Researcher: The target is a YqgE/AlgH family protein from a Planctomycetota bacterium.

Target sequence: MPRRRSGDPMPSRSSRAGTVVNEASMGSLSGHLLVAAAKLNDPNFSRTVVLLVEHDRGGALGLVLNRPGAESLDRVWDESANGPCPADVVVMNGGPLEGPLLALHANPVMTERDIVPGVFLAMRKDLVVTLVRDNHAPLLVFAGYSGWGAGQLDAEVAAGDWRIAPATSDFVFGDSDSLWQRATTHVADTNLAAALRIKHRPAKPWHN

Starting minibinder: PDYSYLLEDYDFSPEKQEVIAEIAEEHRAQAEREGRDPDGAALRLYLAAIEFAQGMTPEEVEAFFSPR

Predicted structure:
């Protein structure tokens, strides 16, 4: 249930800054990784890394990158239409919500939706089939997805459930078994580097 | 883009598919007014309909999914 809107018909304060920043057009973690904090114990998300396909004030959509699913591709593959089912394709569990098969891939000619440089999302069934059949590596196929309602992801981030990093093709398509640890280490290193650039002011050990 | 193709493999009557498509356009319009991504809003709506709306009547779909 959404809260009362704040009466956002007051854009005049924005015009005083010269360049108006439309908050509704910013504020997006799309193209970022959610890295589950060690304390997050929800069985669907513990030790996961989620690629956010889409996020704004209205909600979010993501794919868990590092959970192999129980389903085999051949259960949904129509060999009469598509030819033999490719062997050894792991279908990832992208999250707890049921949906169509989705694919992340790196072929810029066959994209439906750009996520970050070198990472594209395919949702149309014929495109997913073509990517799989023609072995367009790198490729991840997902059954299920993760969704957040309005404000829900923002609240979870504020509560410390998730750490955030920009997604890269190396993280998305790299080894899924080590992904959580690599992303956790990356966030920790980035935070340390930012802290070491504290611009101030150590003006005081000599104060005595 | 038109994401209505996402519904084709699921248990949606033509009437319910049409209701969902109308609501998706309302979500696009709301997202545009709020400076959000209208295509992203529509995508989230269609995926939510797959998860939650297959067992609803068209009236329940309209009540549950209509934007504010």
């Amino acid at each position: 249930m959404p809260r009362r809107r704040s009466g956002d018909p007051m854009p005049s304060r924005s015009s005083r800054a010269g360049t108006v920043v439309n908050e509704a057009s910013m504020g997006s973690l799309s193209g970022h990784l959610l890295v589950a904090a060690a304390k997050l114990n929800d069985p669907n998300f513990s030790r996961t890394v989620v690629l956010l396909v889409e996020h704004d004030r209205g909600g979010a959509l993501g794919l868990v990158l590092n959970r192999p699913g129980a389903e085999s591709l051949d259960r949904v593959w129509d060999e009469s239409a598509n030819g033999p089912c490719p062997a050894d394709v792991v279908v990832m569990n992208g999250g707890p919500l049921e949906g169509p098969l989705l694919a992340l891939h790196a072929n810029p000619v066959m994209t439906e939706r750009d996520i970050v440089p070198g990472v594209f999302l395919a949702m149309r069934k014929d495109l997913v089939v073509t990517l799989v059949r023609d072995n367009h590596a790198p490729l991840l196929v997902f059954a299920g997805y993760s969704g957040w309602g309005a404000g829900q992801l923002d609240a979870e981030v504020a509560a410390g459930d998730w750490r955030i990093a920009p997604a890269t093709s190396d993280f998305v398509f790299g080894d899924s078994d080590s992904l959580w640890q690599r992303a956790t280490t990356h966030v920790a290193d980035t935070n340390l580097a930012a802290a070491l650039r504290i611009k101030h002011r150590p003006a005081k050990p000599w104060h005595n | 883009p038109d994401y209505s193709y996402l519904l084709e493999d699921y248990d949606f009557s033509p009437e319910k598919q049409e209701v969902i498509a109308e609501i998706a356009e309302e979500h696009r319009a709301q997202a545009e007014r709020e400076g959000r991504d209208p295509d992203g809003a529509a995508l989230r709506l269609y995926l939510a309909a797959i998860e939650f709306a297959q067992g609803m009547t068209p009236e329940e779909v309209e009540a549950f999914f209509s934007p504010r």

Modeller: Every structure and effect here is a computed prediction, not a measurement.

Researcher: If Tyr5Phe and Arg44Lys were the only differences from the starting binder, would predicted binding remain the same?

Modeller: Yes, roughly. Phe5 loses tyrosine's hydrogen bond to target Glu112 but packs against target Met123 and Arg124. Lys44, still positive, preserves the salt bridges to target Glu54 and Asp56. The starting design stays.

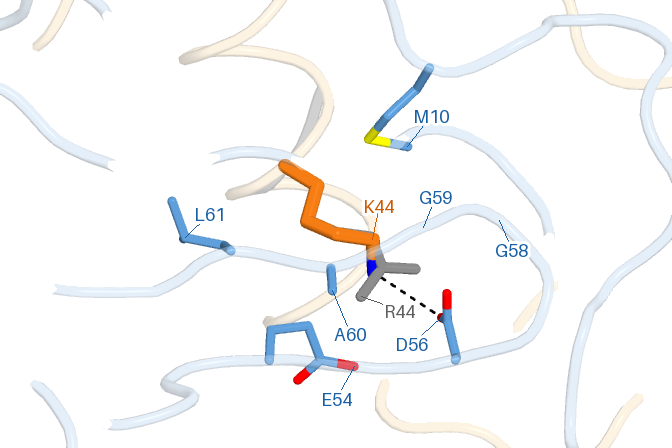
Arg44Lys near target Glu54 and Asp56, with the old side chain gray, the new one orange and target residues blue. Here and below, any dashes link polar atoms that lie close in one sampled model; the discussion ignores those that don't recur across predictions.

Researcher: I'm tempted to drop Tyr5Met. Would that mean missing a better binder?

Modeller: No, drop it; predicted binding declines sharply. No reliable binding arrangement emerges. A flexible methionine probably cannot replace the flat ring that rests against target Arg124.

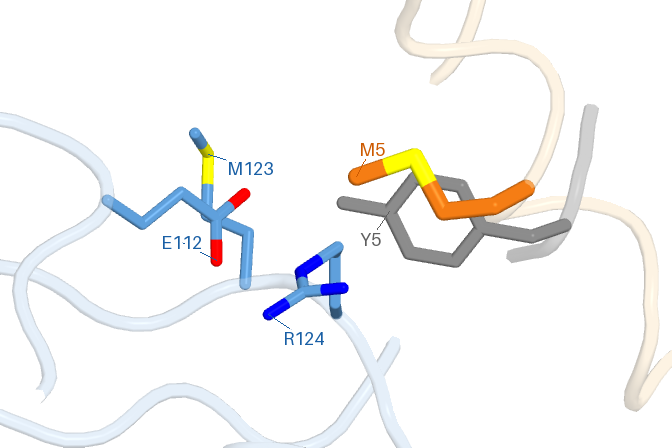
Tyr5Met near target Glu112, Met123 and Arg124.

Researcher: Does Glu34His compromise binding?

Modeller: Yes, severely in the prediction, so it is discarded. Glu34, in the binder's second helix, forms a salt bridge with target Arg57. Mostly neutral histidine cannot supply that negative charge, which may be why the mutant has no convincing placement.

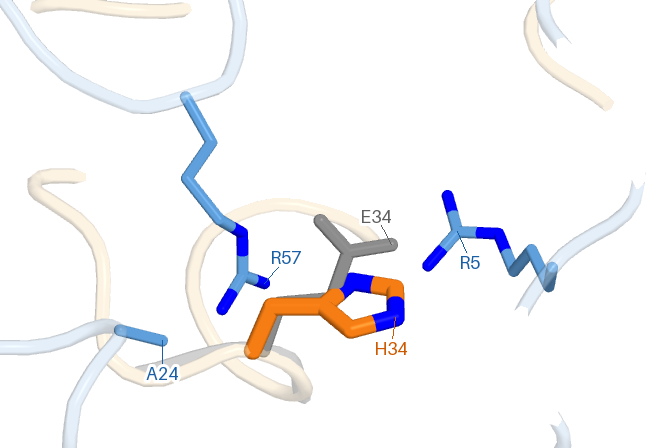
Glu34His near target Arg5 and Arg57.

Researcher: Gain, loss or no change from Glu51Gln with Arg68Val?

Modeller: A predicted gain, making this the best design so far. Gln51, in the binder's third helix, still touches target Leu97 and hydrogen-bonds to the backbone of target Glu98, but no longer puts a negative charge beside that glutamate. Neither residue at binder position 68 makes lasting contact, and binder Tyr10 loses its hydrogen bond to target Gly99. Reduced repulsion is plausible, though this mutant alone cannot separate the replacements.

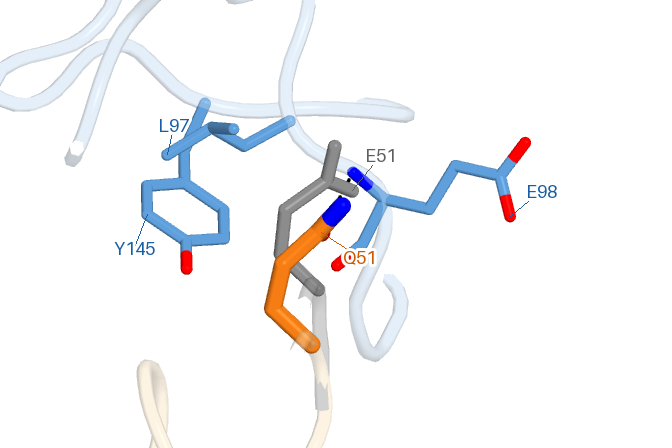
Glu51Gln near target Leu97, Glu98 and Tyr145.

Researcher: Does reverting the binder's last residue, Val68Arg, improve the fit?

Modeller: No, predicted binding is essentially unchanged, and Val68 stays. This position still has no stable partner, while hydrogen bonds elsewhere come and go. That points to Glu51Gln as the source of the previous gain.

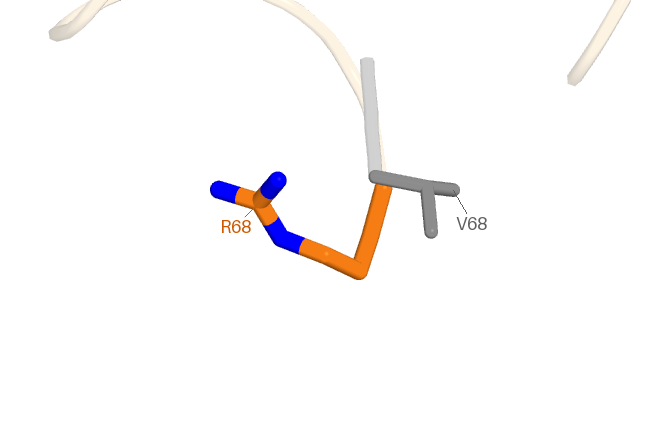
Val68Arg, with no target residue close enough to draw.

Researcher: Give me a call on Tyr5Trp with Tyr10Leu: keep, cut or indifferent?

Modeller: Cut; predicted binding worsens greatly. Trp5 packs against target Glu112, Met123 and Arg124 but lacks tyrosine's hydrogen bond. Leu10 loses the light contact with target Gly99 and Pro100, and the binder shifts. Either replacement could be responsible.

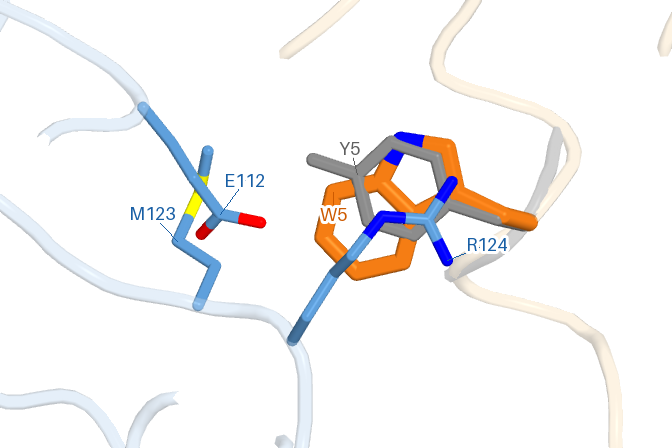
Tyr5Trp near target Glu112, Met123 and Arg124.

Researcher: With Glu62Arg as the only difference, would binding remain the same?

Modeller: Yes, about the same in the prediction, so Glu62 stays. Neither side chain at this spot in the binder's fourth helix engages the target, which probably explains why reversing the charge matters little.

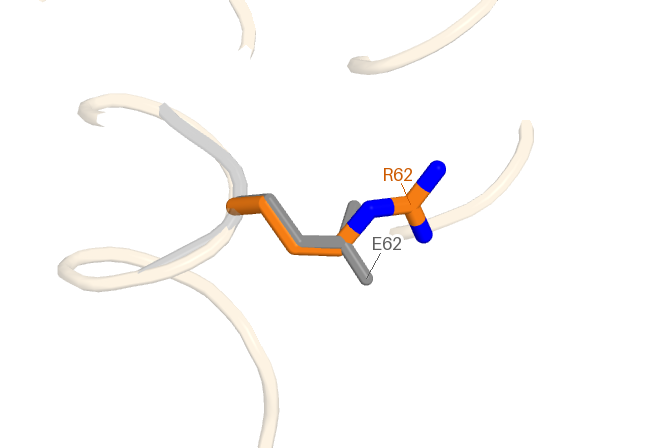
Glu62Arg, with no target residue close enough to draw.

Researcher: Would skipping Arg36Ala mean missing a better binder?

Modeller: Yes, keep it; it is predicted to bind better and becomes the best design so far. Arg36, in a binder loop, forms a salt bridge with target Asp56 but also sits beside positive target Arg57. Alanine still touches Asp56, and removing the repulsion may outweigh losing the bridge. Binder Ala48 and Phe52 also pick up contacts with target Met1 and Pro2, respectively.

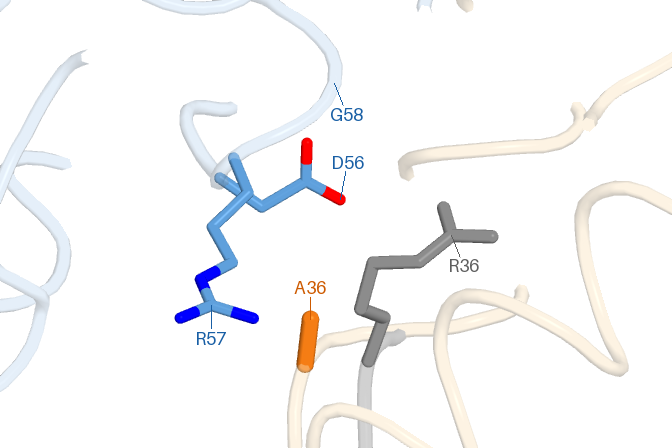
Arg36Ala near target Asp56, Arg57 and Gly58.

Researcher: Does Ala48Pro compromise binding relative to the best design so far?

Modeller: No, it is a predicted improvement and is carried forward. This third-helix position trades packing against target Met1 for a glancing contact with target Tyr145, and the binder shifts. Binder Tyr3 leaves target Met123 and hydrogen-bonds to target Arg113, which loses its salt bridge to binder Asp37. Binder Tyr5 and Leu6 gain packing against target Glu112 and Met123, respectively. Proline often disturbs helices, so the benefit may come from this repositioning.

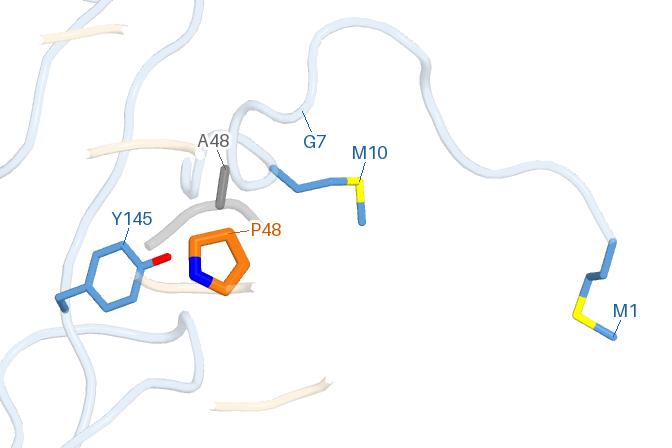
Ala48Pro near target Met1, Met10 and Tyr145.

Researcher: Gain, loss or no change from Gly40Pro?

Modeller: A large predicted loss, with no dependable placement, so Gly40 stays. This third-helix glycine just brushes target Glu54 and Asp56. A rigid ring might crowd them or distort the helix carrying binder Arg44.

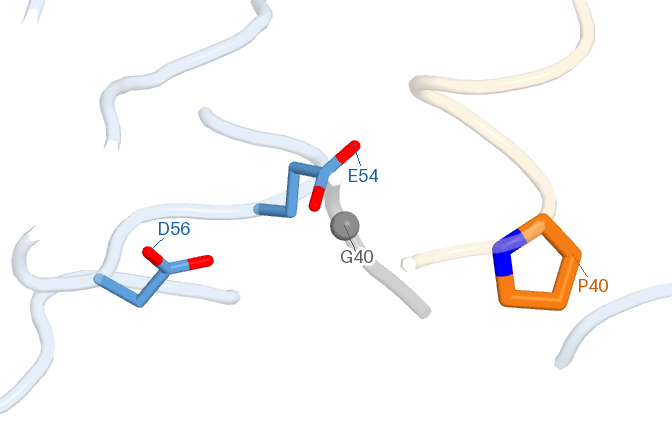
Gly40Pro near target Glu54 and Asp56.

Researcher: Does Phe52Lys improve complementarity with the target?

Modeller: No, predicted binding worsens greatly, and Phe52 stays. Its ring lies against target Glu98. Lysine might seem a natural partner for that acid, yet it only grazes target Met10. The binder shifts, and its Asp9 loses packing against target Lys125 and a backbone hydrogen bond from target Asp126. Ring packing seems more useful here than positive charge.

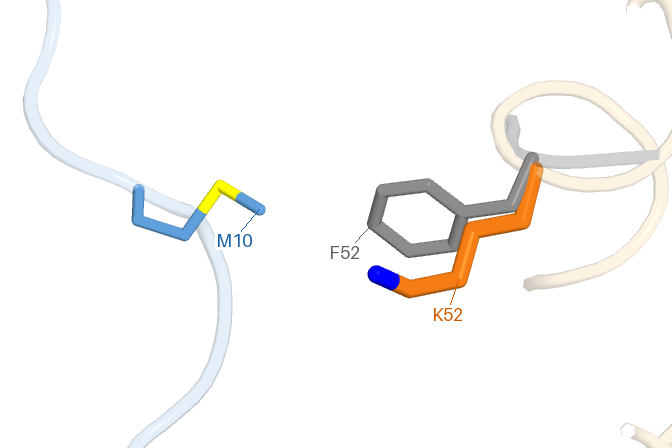
Phe52Lys near target Met10.

Researcher: Keep, cut or indifferent on Ala36Asn with Ile50Tyr?

Modeller: Cut; predicted binding worsens. Binder position 36 switches from target Arg57 to Asp56. The larger Tyr50 extends isoleucine's contact with target Pro100 to Glu98 and Gly99, but the binder shifts and its first helix and following loop exchange contacts. Neither replacement can be blamed alone.

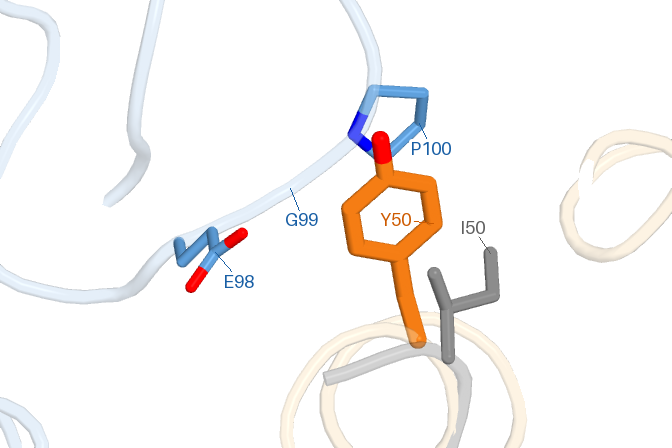
Ile50Tyr near target Glu98, Gly99 and Pro100.

Researcher: If Ala63Gln were the only difference, would binding remain the same?

Modeller: Yes, the prediction is about level, so Ala63 stays. The fourth helix loses a faint contact with target Pro2, while binder Leu6 gains one with target Arg124. Position 63 appears peripheral.

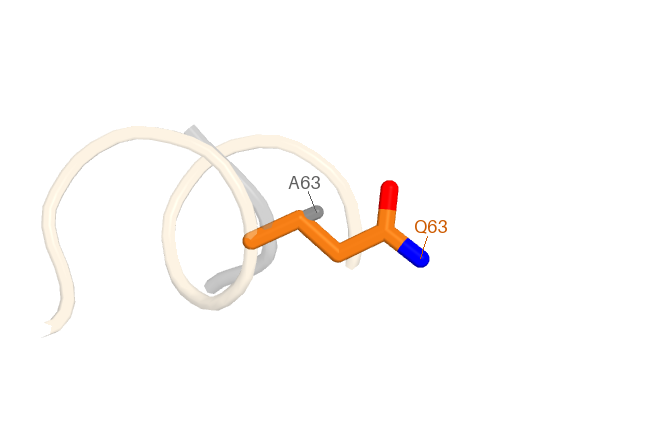
Ala63Gln, with no target residue close enough to draw.

Researcher: I'm tempted to drop Tyr10Lys. Would I miss a better binder?

Modeller: No, drop it; predicted binding falls steeply. Tyr10, in a binder loop, packs against target Lys125. Lys10 finds no lasting partner, and the binder sits differently. Losing the ring may be the cause, perhaps compounded by like charges.

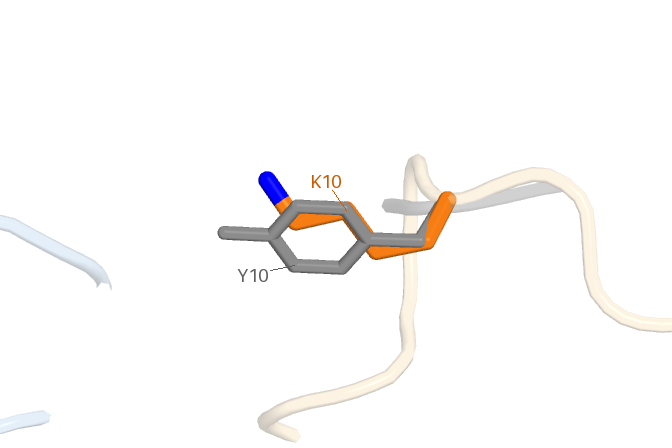
Tyr10Lys, with no target residue close enough to draw.

Researcher: Does Tyr10Glu with Ala36Lys compromise binding?

Modeller: Yes, heavily in the prediction, so neither is kept. Glu10 fails to engage target Lys125 despite its opposite charge, and Lys36 touches target Asp56 instead of Arg57. The binder shifts, gaining salt bridges through its Asp9 and Asp37 but losing packing through its Tyr5 and Leu6. The replacements cannot be separated, though every mutant lacking Tyr10 fares much worse.

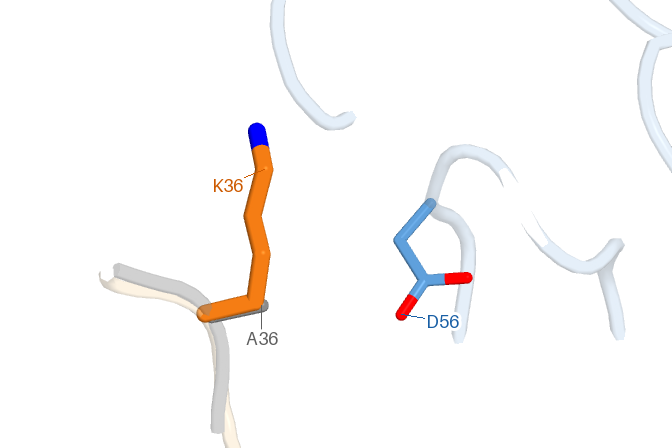
Ala36Lys near target Asp56.

Researcher: Which design is best overall?

Modeller: The one carrying Arg36Ala, Ala48Pro, Glu51Gln and Arg68Val. It has a confidently modelled interface and is predicted to bind far better than the start.

Final sequence: PDYSYLLEDYDFSPEKQEVIAEIAEEHRAQAEREGADPDGAALRLYLPAIQFAQGMTPEEVEAFFSPV

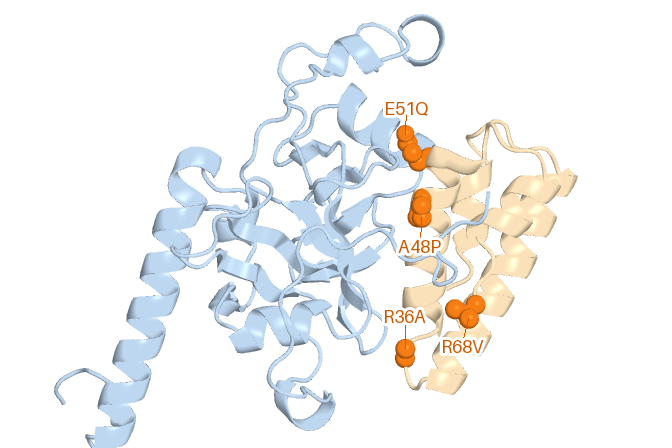
The final complex, with the target pale blue, the binder pale orange and side chains that differ from the start as orange spheres.

Researcher: What does this target want from a binder?

Modeller: The predictions favor a hydrophobic core of contacts, with binder Leu43, Leu47 and Ile50 covering target Leu61, Pro100, Met123 and Tyr145. Beside it, they favor a positive side chain at binder position 44 for target Glu54 and Asp56. Aromatic rings suit binder positions 5, 10 and 52, against target Arg124, Lys125 and Glu98, respectively. They also favor retaining Glu34 and Gly40 in the binder, with small Ala36, neutral Gln51 and Pro48, while positions 62, 63 and 68 tolerate the replacements tried. They argue against like charges facing target Arg57 or Glu98, proline at binder position 40, and trading those aromatic rings for flexible or charged side chains.